The target is a transferase from Micrococcales, or possibly one domain of it: MPQRRRGKVEFENERGELVRYLEHENGGGFVSPQAHVPADAVVARGAFVEAGAVMAPGSRLGVGSWLDSGAVLGVGAEVRGSVHVGPGVRVGDGARIGSRVKIGANAVIAAGVRIPDDERIDDGARVDQESFTTAA

The starting binder is a helical miniprotein of 89 residues: QKISRRVLRRLLNEMREHRGGDIELLRELARELGFDDDDFNDEVIRRLQSFLEGDAELSDEEYEILQRAFGDNYRRMFAFIYDFAKAQQ

Co-folded model of the target and the binder:
């Protein structure tokens, strides 16, 4: 019987709780057993997908980013590096999230939207193309 | 929130057990994992390397420097240590 490789990883979070992850084959990042991440989605090294989070086919989570509890990345959505996608955030299909962006809880990012590097999106915000193309 | 000093000390000692704190490895890991160059700079890397080789113990001030360098993102610190340990295999 062939020996199966174990990719289980545990670490202690900021509250002192042990949290368990599986190492994702496509990219080497860490995925909660309670998350849904298809094999073709990319979870880069140092990225985290938390419990209840969902990545759709073709989506990508960049280095050092984390997809917080219950957050959803749509089909082909791309999140660059060092991004926090807050709890319950919904990122639309094909959206592009720049590096070092922070997205507050339950925000909704429309499909195809490009969010520049270093942006901060408030909790509950609804973000569309107009948010970054015309200032007033 | 910043990583507590207690947690940081424990994780750094875990890294020390793996030995081989090559400065170029530490620099590459910091770059790959997206640490800010202003916070995770060459001085920080050199101090960390010296600790990992057993050349020095860390002072209270040095712990504060490392706490700032790792920031409030304990996930990236864990990933740093995880990748470091894998590189020693």

The site on the target combines nonpolar and aromatic side chains (V9, F11, Y21, F30, F48, W66), acidic ones (E12, E14, E23, E50) and the basic R45, along with N13, G46, V63, G64 and S82. The binder faces it mainly with its fifth helix. All structures and outcomes here come from computer prediction, and none is measured. Each candidate carries one or two swaps in the binder and is compared with the parent, the best design up to that point.

Q: Binder R75 lies against target F48 and W66 and forms a salt bridge with E50, while binder K86 pairs with target E23. Is the candidate with R75M and K86L predicted to be a stronger binder?

A: No, it is predicted to be far weaker, and it cannot be placed reliably on the target. Both swaps remove a positive charge facing a glutamate, so either could be responsible.

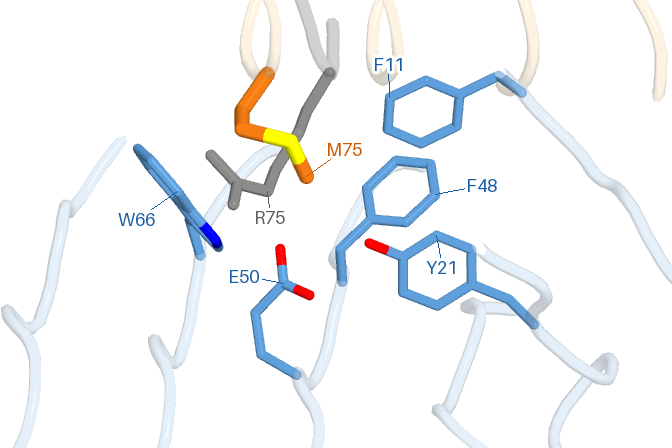
R75M is shown near target F48, E50 and W66, with the old side chain gray, the new one orange and the target's residues blue. Each close-up shows one of several predicted models, with close polar atoms joined by dashes; only those that persist from model to model count as bonds in the text.

Q: Binder R10 forms a salt bridge with target E12, and binder R75 with target E50. Do R10H and R75D together bring a predicted gain in affinity?

A: No, computed affinity falls sharply and the binding position becomes uncertain. Aspartate would put a negative charge near target E50, a plausible cause, although R10H may contribute.

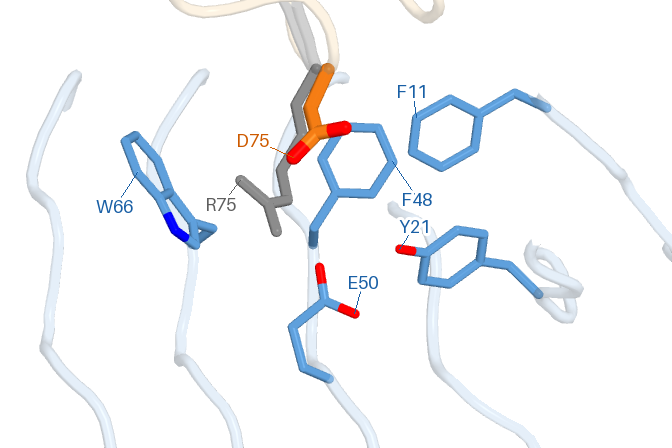
R75D is shown near target F48, E50 and W66, with the variant laid onto the parent's pose.

Q: Binder G34, in a loop, grazes target V63 and S82, and binder A79 rests against target G46. How does the candidate with G34F and A79G fare in the prediction?

A: It fares far worse, with no dependable arrangement of the two proteins. Phenylalanine may crowd the loop, and glycine may loosen the helix while giving up a close fit.

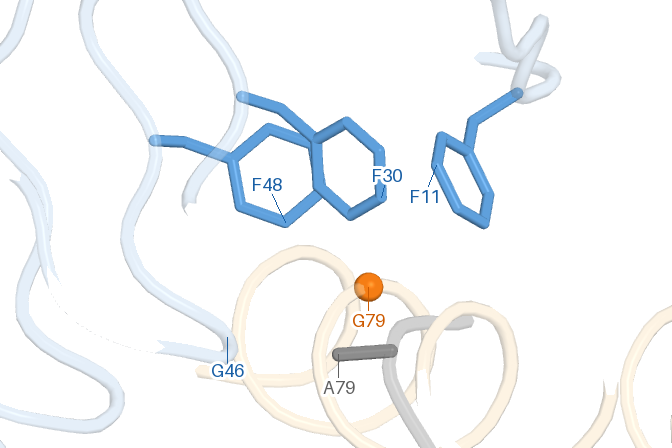
A79G is shown with target F11, F30, G46 and F48.

Q: Binder Y74 touches target F11 and N13, next to binder R75 and its contacts with target F48, W66 and E50. Do the predictions make Y74N with R75Y worth synthesizing for tighter binding?

A: No, it is expected to bind much worse, and its placement is unreliable. Tyrosine could lie against aromatic rings but cannot replace the salt bridge. The share owed to Y74N is unknown.

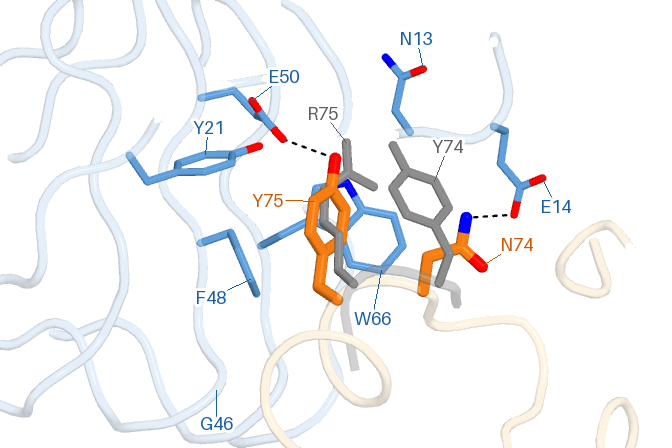
R75Y and Y74N are shown with target N13, E14, F48, E50 and W66.

Q: Binder R10 pairs with target E12. Binder Y82 covers target V9 and F30 and hydrogen-bonds to E23. Is the candidate with R10L and Y82G modelled as a stronger binder?

A: No, it is modelled as far weaker, with no trustworthy bound structure. Losing the entire tyrosine side chain from mid-helix seems costly, though a salt bridge is removed as well. The starting design remains the parent.

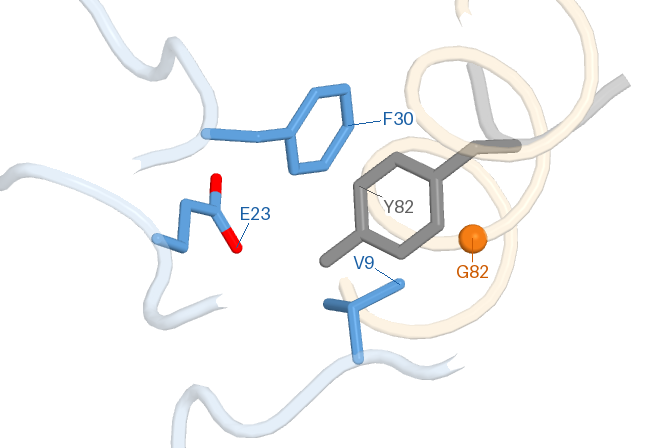
Y82G is shown with target V9, E23 and F30, with the variant laid onto the parent's pose.

Q: Binder D72 sits in the loop before the fifth helix and makes no lasting contact with the target. Is D72G predicted to raise affinity?

A: Yes, predicted affinity improves, and this candidate becomes the parent. Glycine makes no lasting contact either, but binder R6 gains a salt bridge with target E12. A more accommodating turn, or less negative charge near an acidic site, might explain the gain.

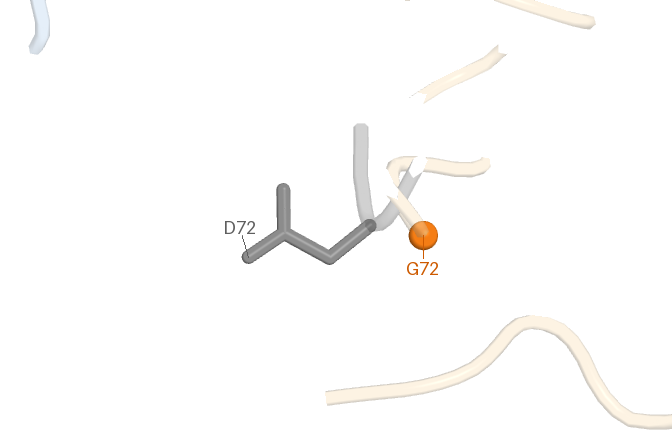
D72G is shown with no target residue close enough to be drawn.

Q: Binder L29, in the second helix, just reaches target R45. How does L29Q compare with the parent in the model?

A: It fares worse. Glutamine loses that slight contact, while binder Y74 gains a hydrogen bond to target E14. The contacts explain little here; leucine may help hold the binder's own helices together.

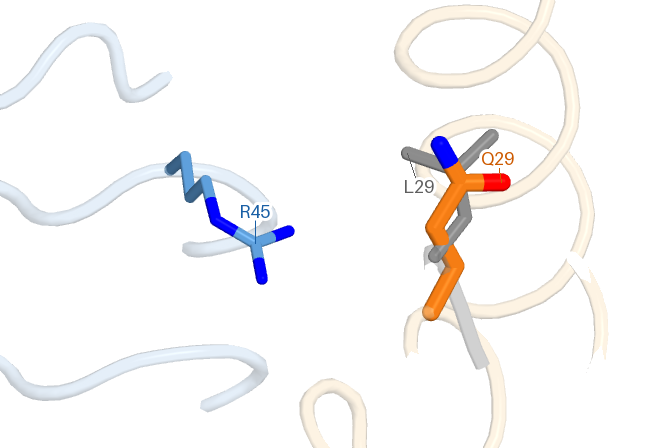
L29Q is shown with target R45.

Q: Binder R10, in the first helix, lies against target E12 and forms a salt bridge with it. Is R10N worth making in the hope of tighter binding?

A: Probably not, as predicted binding looks unchanged. Asparagine only brushes target E12, so this salt bridge seems dispensable, perhaps because binder R6 reaches the same glutamate. That shifts suspicion for the earlier R10H and R10L candidates toward R75D and Y82G.

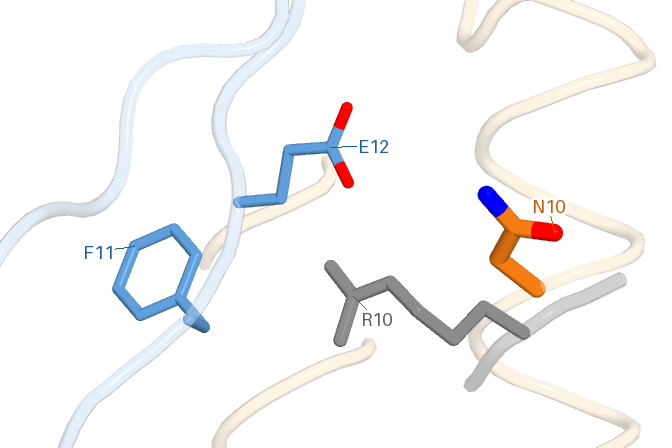
R10N is shown with target F11 and E12.

Q: Binder R6 also forms a salt bridge with target E12. Is the R6Q candidate expected to be a stronger binder?

A: No, it is expected to bind about as well, although glutamine keeps no regular contact with the target. Either arginine can apparently be spared while the other is present. This bridge is therefore unlikely to account for the benefit of D72G.

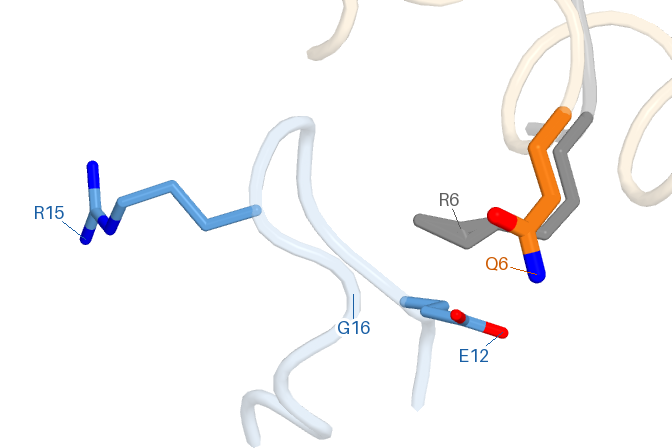
R6Q is shown with target E12, R15 and G16.

Q: Binder R47, in the third helix, makes no lasting contact, while binder D83 pairs with target R45. Do R47A and D83Y give a computed gain in affinity?

A: No, they reduce computed affinity. Alanine stays clear of the target. The tyrosine lies against target F30, R45 and G46 and hydrogen-bonds to the backbone of G28 and G46. These contacts may not repay the lost charge pair, or R47A may disturb the binder itself.

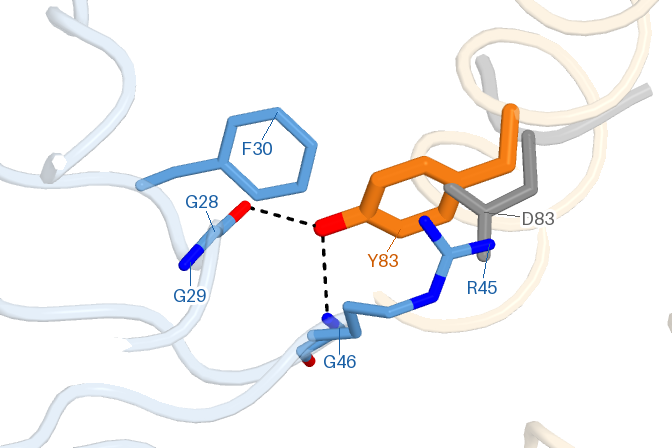
D83Y is shown with target G28, F30, R45 and G46.

Q: Binder L33 lightly touches target R45, G46, V63 and G64, and binder R75 meets target F48, W66 and E50. How does the candidate with L33A and R75K fare computationally?

A: It fares far worse. Alanine only grazes target G64, yet lysine keeps the aromatic contacts and the salt bridge. Arginine's flat, charged end may suit the rings better, or the missing leucine may leave a gap; the paired swaps cannot tell us which.

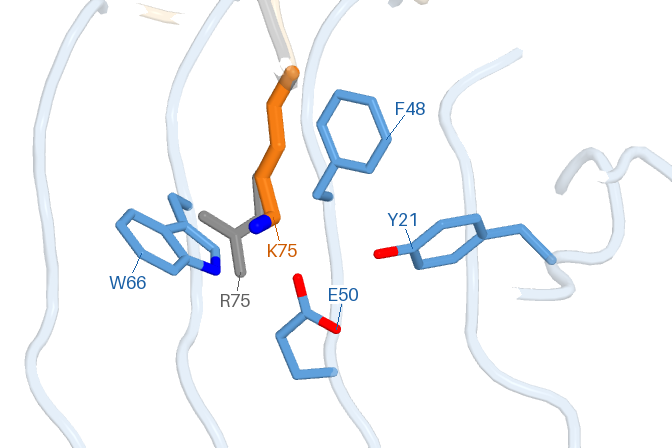
R75K is shown with target Y21, F48, E50 and W66.

Q: Binder R10 pairs with target E12, and in the current parent binder F78 lies against target V9, F11 and F30. Is R10K with F78V worth synthesizing, going by the predictions?

A: Yes, it is predicted to bind better, and both swaps pass into the new parent. Lysine keeps the salt bridge, and valine sits against target F11 and F48. A smaller nonpolar side chain may let the helix settle among these rings, though neither swap is tested alone.

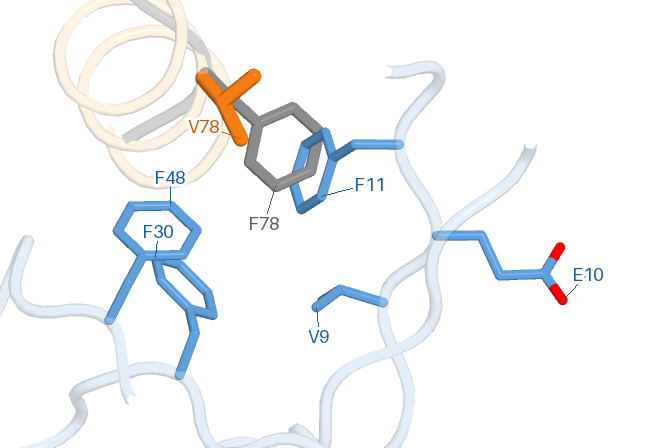
F78V is shown with target V9, F11, F30 and F48.

Q: Binder Y74, at the start of the fifth helix, now touches target N13 and E14, while binder I81 makes no lasting contact. Is the candidate with Y74P and I81V predicted to be a stronger binder?

A: Yes, it is predicted to be far stronger, and it becomes the parent. Proline rests against target F11 and E14, and V81 stays off the interface. Binder R75 adds contact with target F11 and a salt bridge with E14, binder V78 reaches target V9, and binder K10 loses its bridge to target E12. Removing the bulky tyrosine may allow closer seating, although I81V could share the credit.

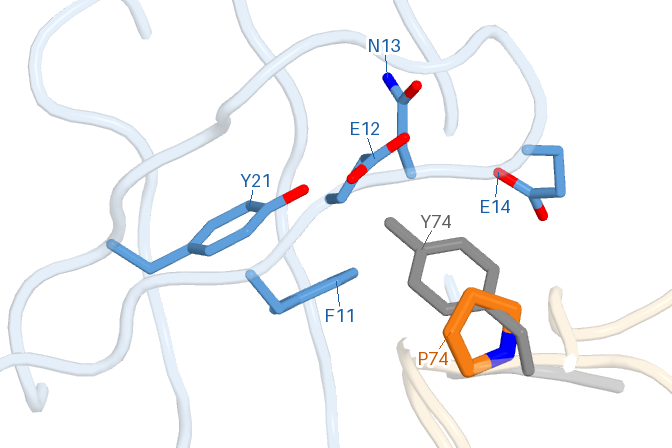
Y74P is shown with target F11, N13, E14 and Y21.

Q: Binder P74 rests against target F11 and E14. Is P74A a gain-of-affinity swap in the model?

A: No, modelled affinity is essentially unchanged, so proline stays. Alanine keeps the contact with target F11. This suggests that a compact nonpolar side chain is enough and that proline's rigidity is not essential.

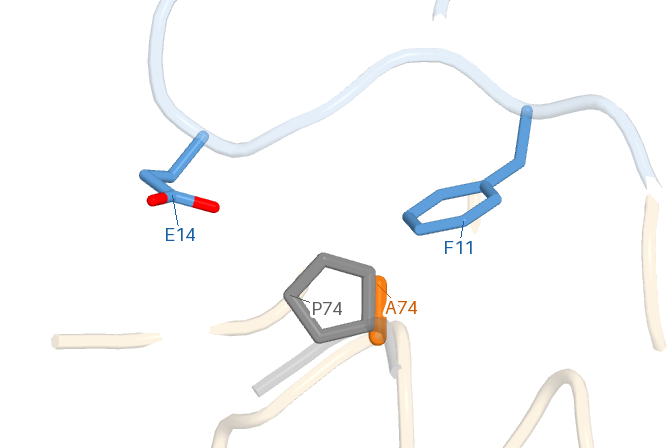
P74A is shown with target F11 and E14.

Q: Binder E32 forms a salt bridge with target R45, and binder Y82 meets target V9, E23 and F30. How does the candidate with E32K and Y82V fare in the prediction?

A: It fares far worse, and the binder shifts position. Lysine leaves the interface, and valine retains only target F30. Binder L33, P74 and V78 lose touch with target R45, E14 and V9, respectively. Both charge repulsion from target R45 and loss of the tyrosine's reach and hydrogen bond are plausible causes.

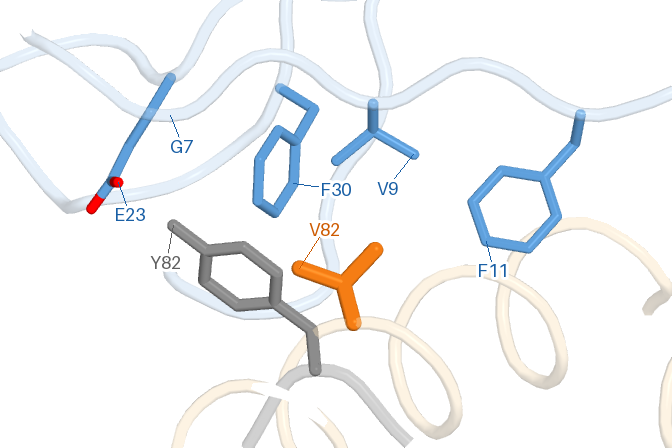
Y82V is shown with target V9, F11, E23 and F30.

Q: Binder V7 grazes target E12, and the backbone of binder G34 hydrogen-bonds to target S82. Is V7G with G34L worth making for tighter binding?

A: No, it is predicted to bind much worse. The new glycine still grazes target E12, while leucine lies against target V63 and G81 without the backbone bond. Binder R75 gains a hydrogen bond to target Y21, but it and P74 lose their hold on target E14. As with G34F, bulk may not suit this loop, though glycine could also weaken the first helix.

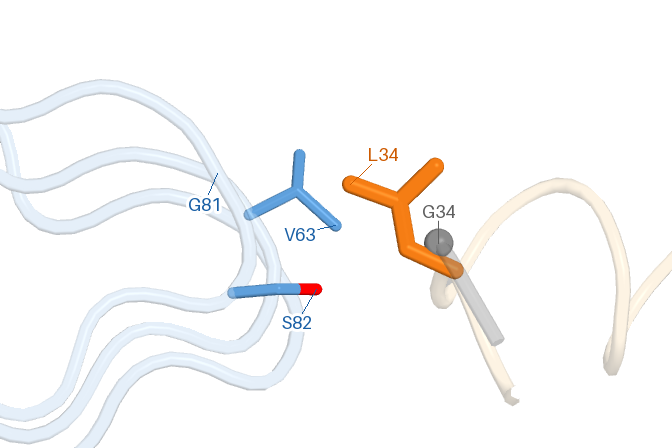
G34L is shown with target V63, G81 and S82.

Q: Binder N73, just before the fifth helix, lightly touches target E14 and W66. Is the N73D candidate computed to be a stronger binder?

A: No, it is computed to be weaker. Aspartate makes no lasting contact, binder P74 loses target E14, and binder R75 loses target F11 and E14. New hydrogen bonds from binder S4 to target E14 and from binder R6 to the backbone of target N13 apparently do not compensate. The added negative charge probably repels target E14.

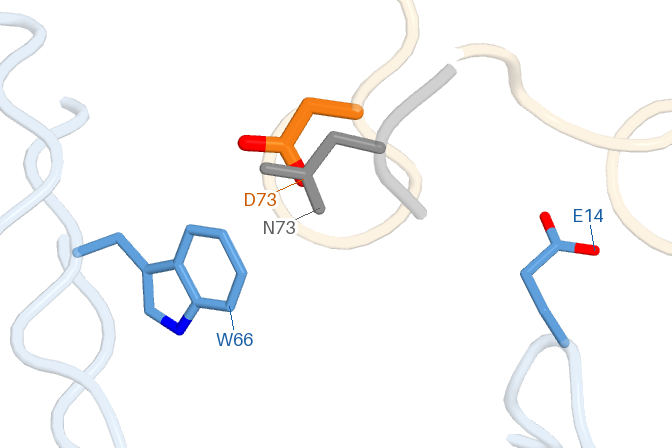
N73D is shown with target E14 and W66.

Q: Binder E32 lies against target R45 and pairs with its charge. Is E32N expected to improve affinity?

A: No, predicted affinity stays about the same. Asparagine merely brushes target V63, and the bridge from binder K86 to target E23 also disappears. Neither charge pair seems essential. The earlier loss with E32K and Y82V thus more likely reflects the reversed charge or the missing tyrosine.

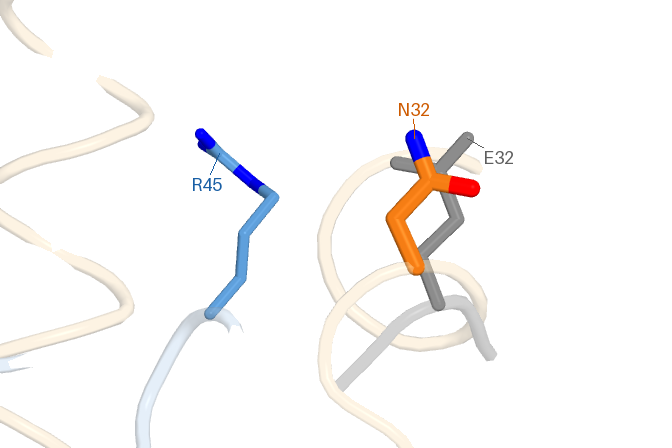
E32N is shown with target R45.

Q: Binder R6 pairs with target E12, and binder R76 just reaches target G64 and S82. How does the candidate with R6Q and R76K compare with the parent in the model?

A: It fares far worse. Neither new side chain keeps a lasting contact, and binder L33 loses target R45. The earlier neutral result for R6Q casts suspicion on R76K. However, that parent had another bridge to target E12, which this one lacks, so R6 may now matter more.

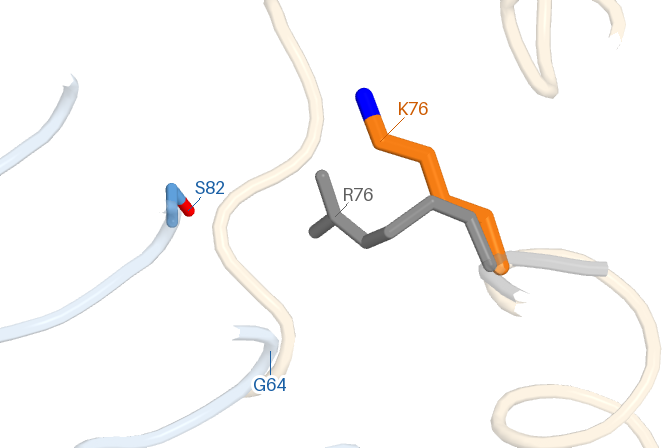
R76K is shown with target G64 and S82.

The best design carries R10K, D72G, Y74P, F78V and I81V, and is predicted to bind far better than the start, with a confidently modelled interface: QKISRRVLRKLLNEMREHRGGDIELLRELARELGFDDDDFNDEVIRRLQSFLEGDAELSDEEYEILQRAFGGNPRRMVAFVYDFAKAQQ

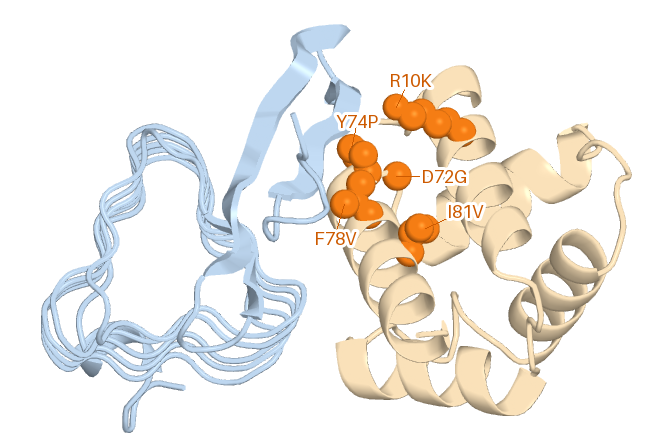
The final complex is shown with the target pale blue, the binder pale orange and the side chains that differ from the start as orange spheres.

The predictions favor a binder whose fifth helix fits closely over the target's aromatic patch. They favor compact nonpolar side chains at binder positions 74 (proline or alanine), 78 (valine) and 79 (alanine), facing target V9, F11, F48 and G46. Beside these, binder R75 lies against target F11, F48 and W66 and pairs with E14 and E50, while binder Y82 covers target V9 and F30 and hydrogen-bonds to E23. Every candidate replacing R75 or Y82 is predicted to be far worse, though each also carries a second swap.

Around this center, the predictions favor glycine at binder position 72 and keeping L29. With less certainty, they support keeping binder L33, G34 and R76, along with D83 opposite target R45. The outer salt bridges from binder positions 6, 10, 32 and 86 look more negotiable, although it may be prudent to retain a partner for target E12. The changes to avoid are negative charge at binder positions 73 and 75 and, more tentatively, positive charge at 32 or bulk at 34.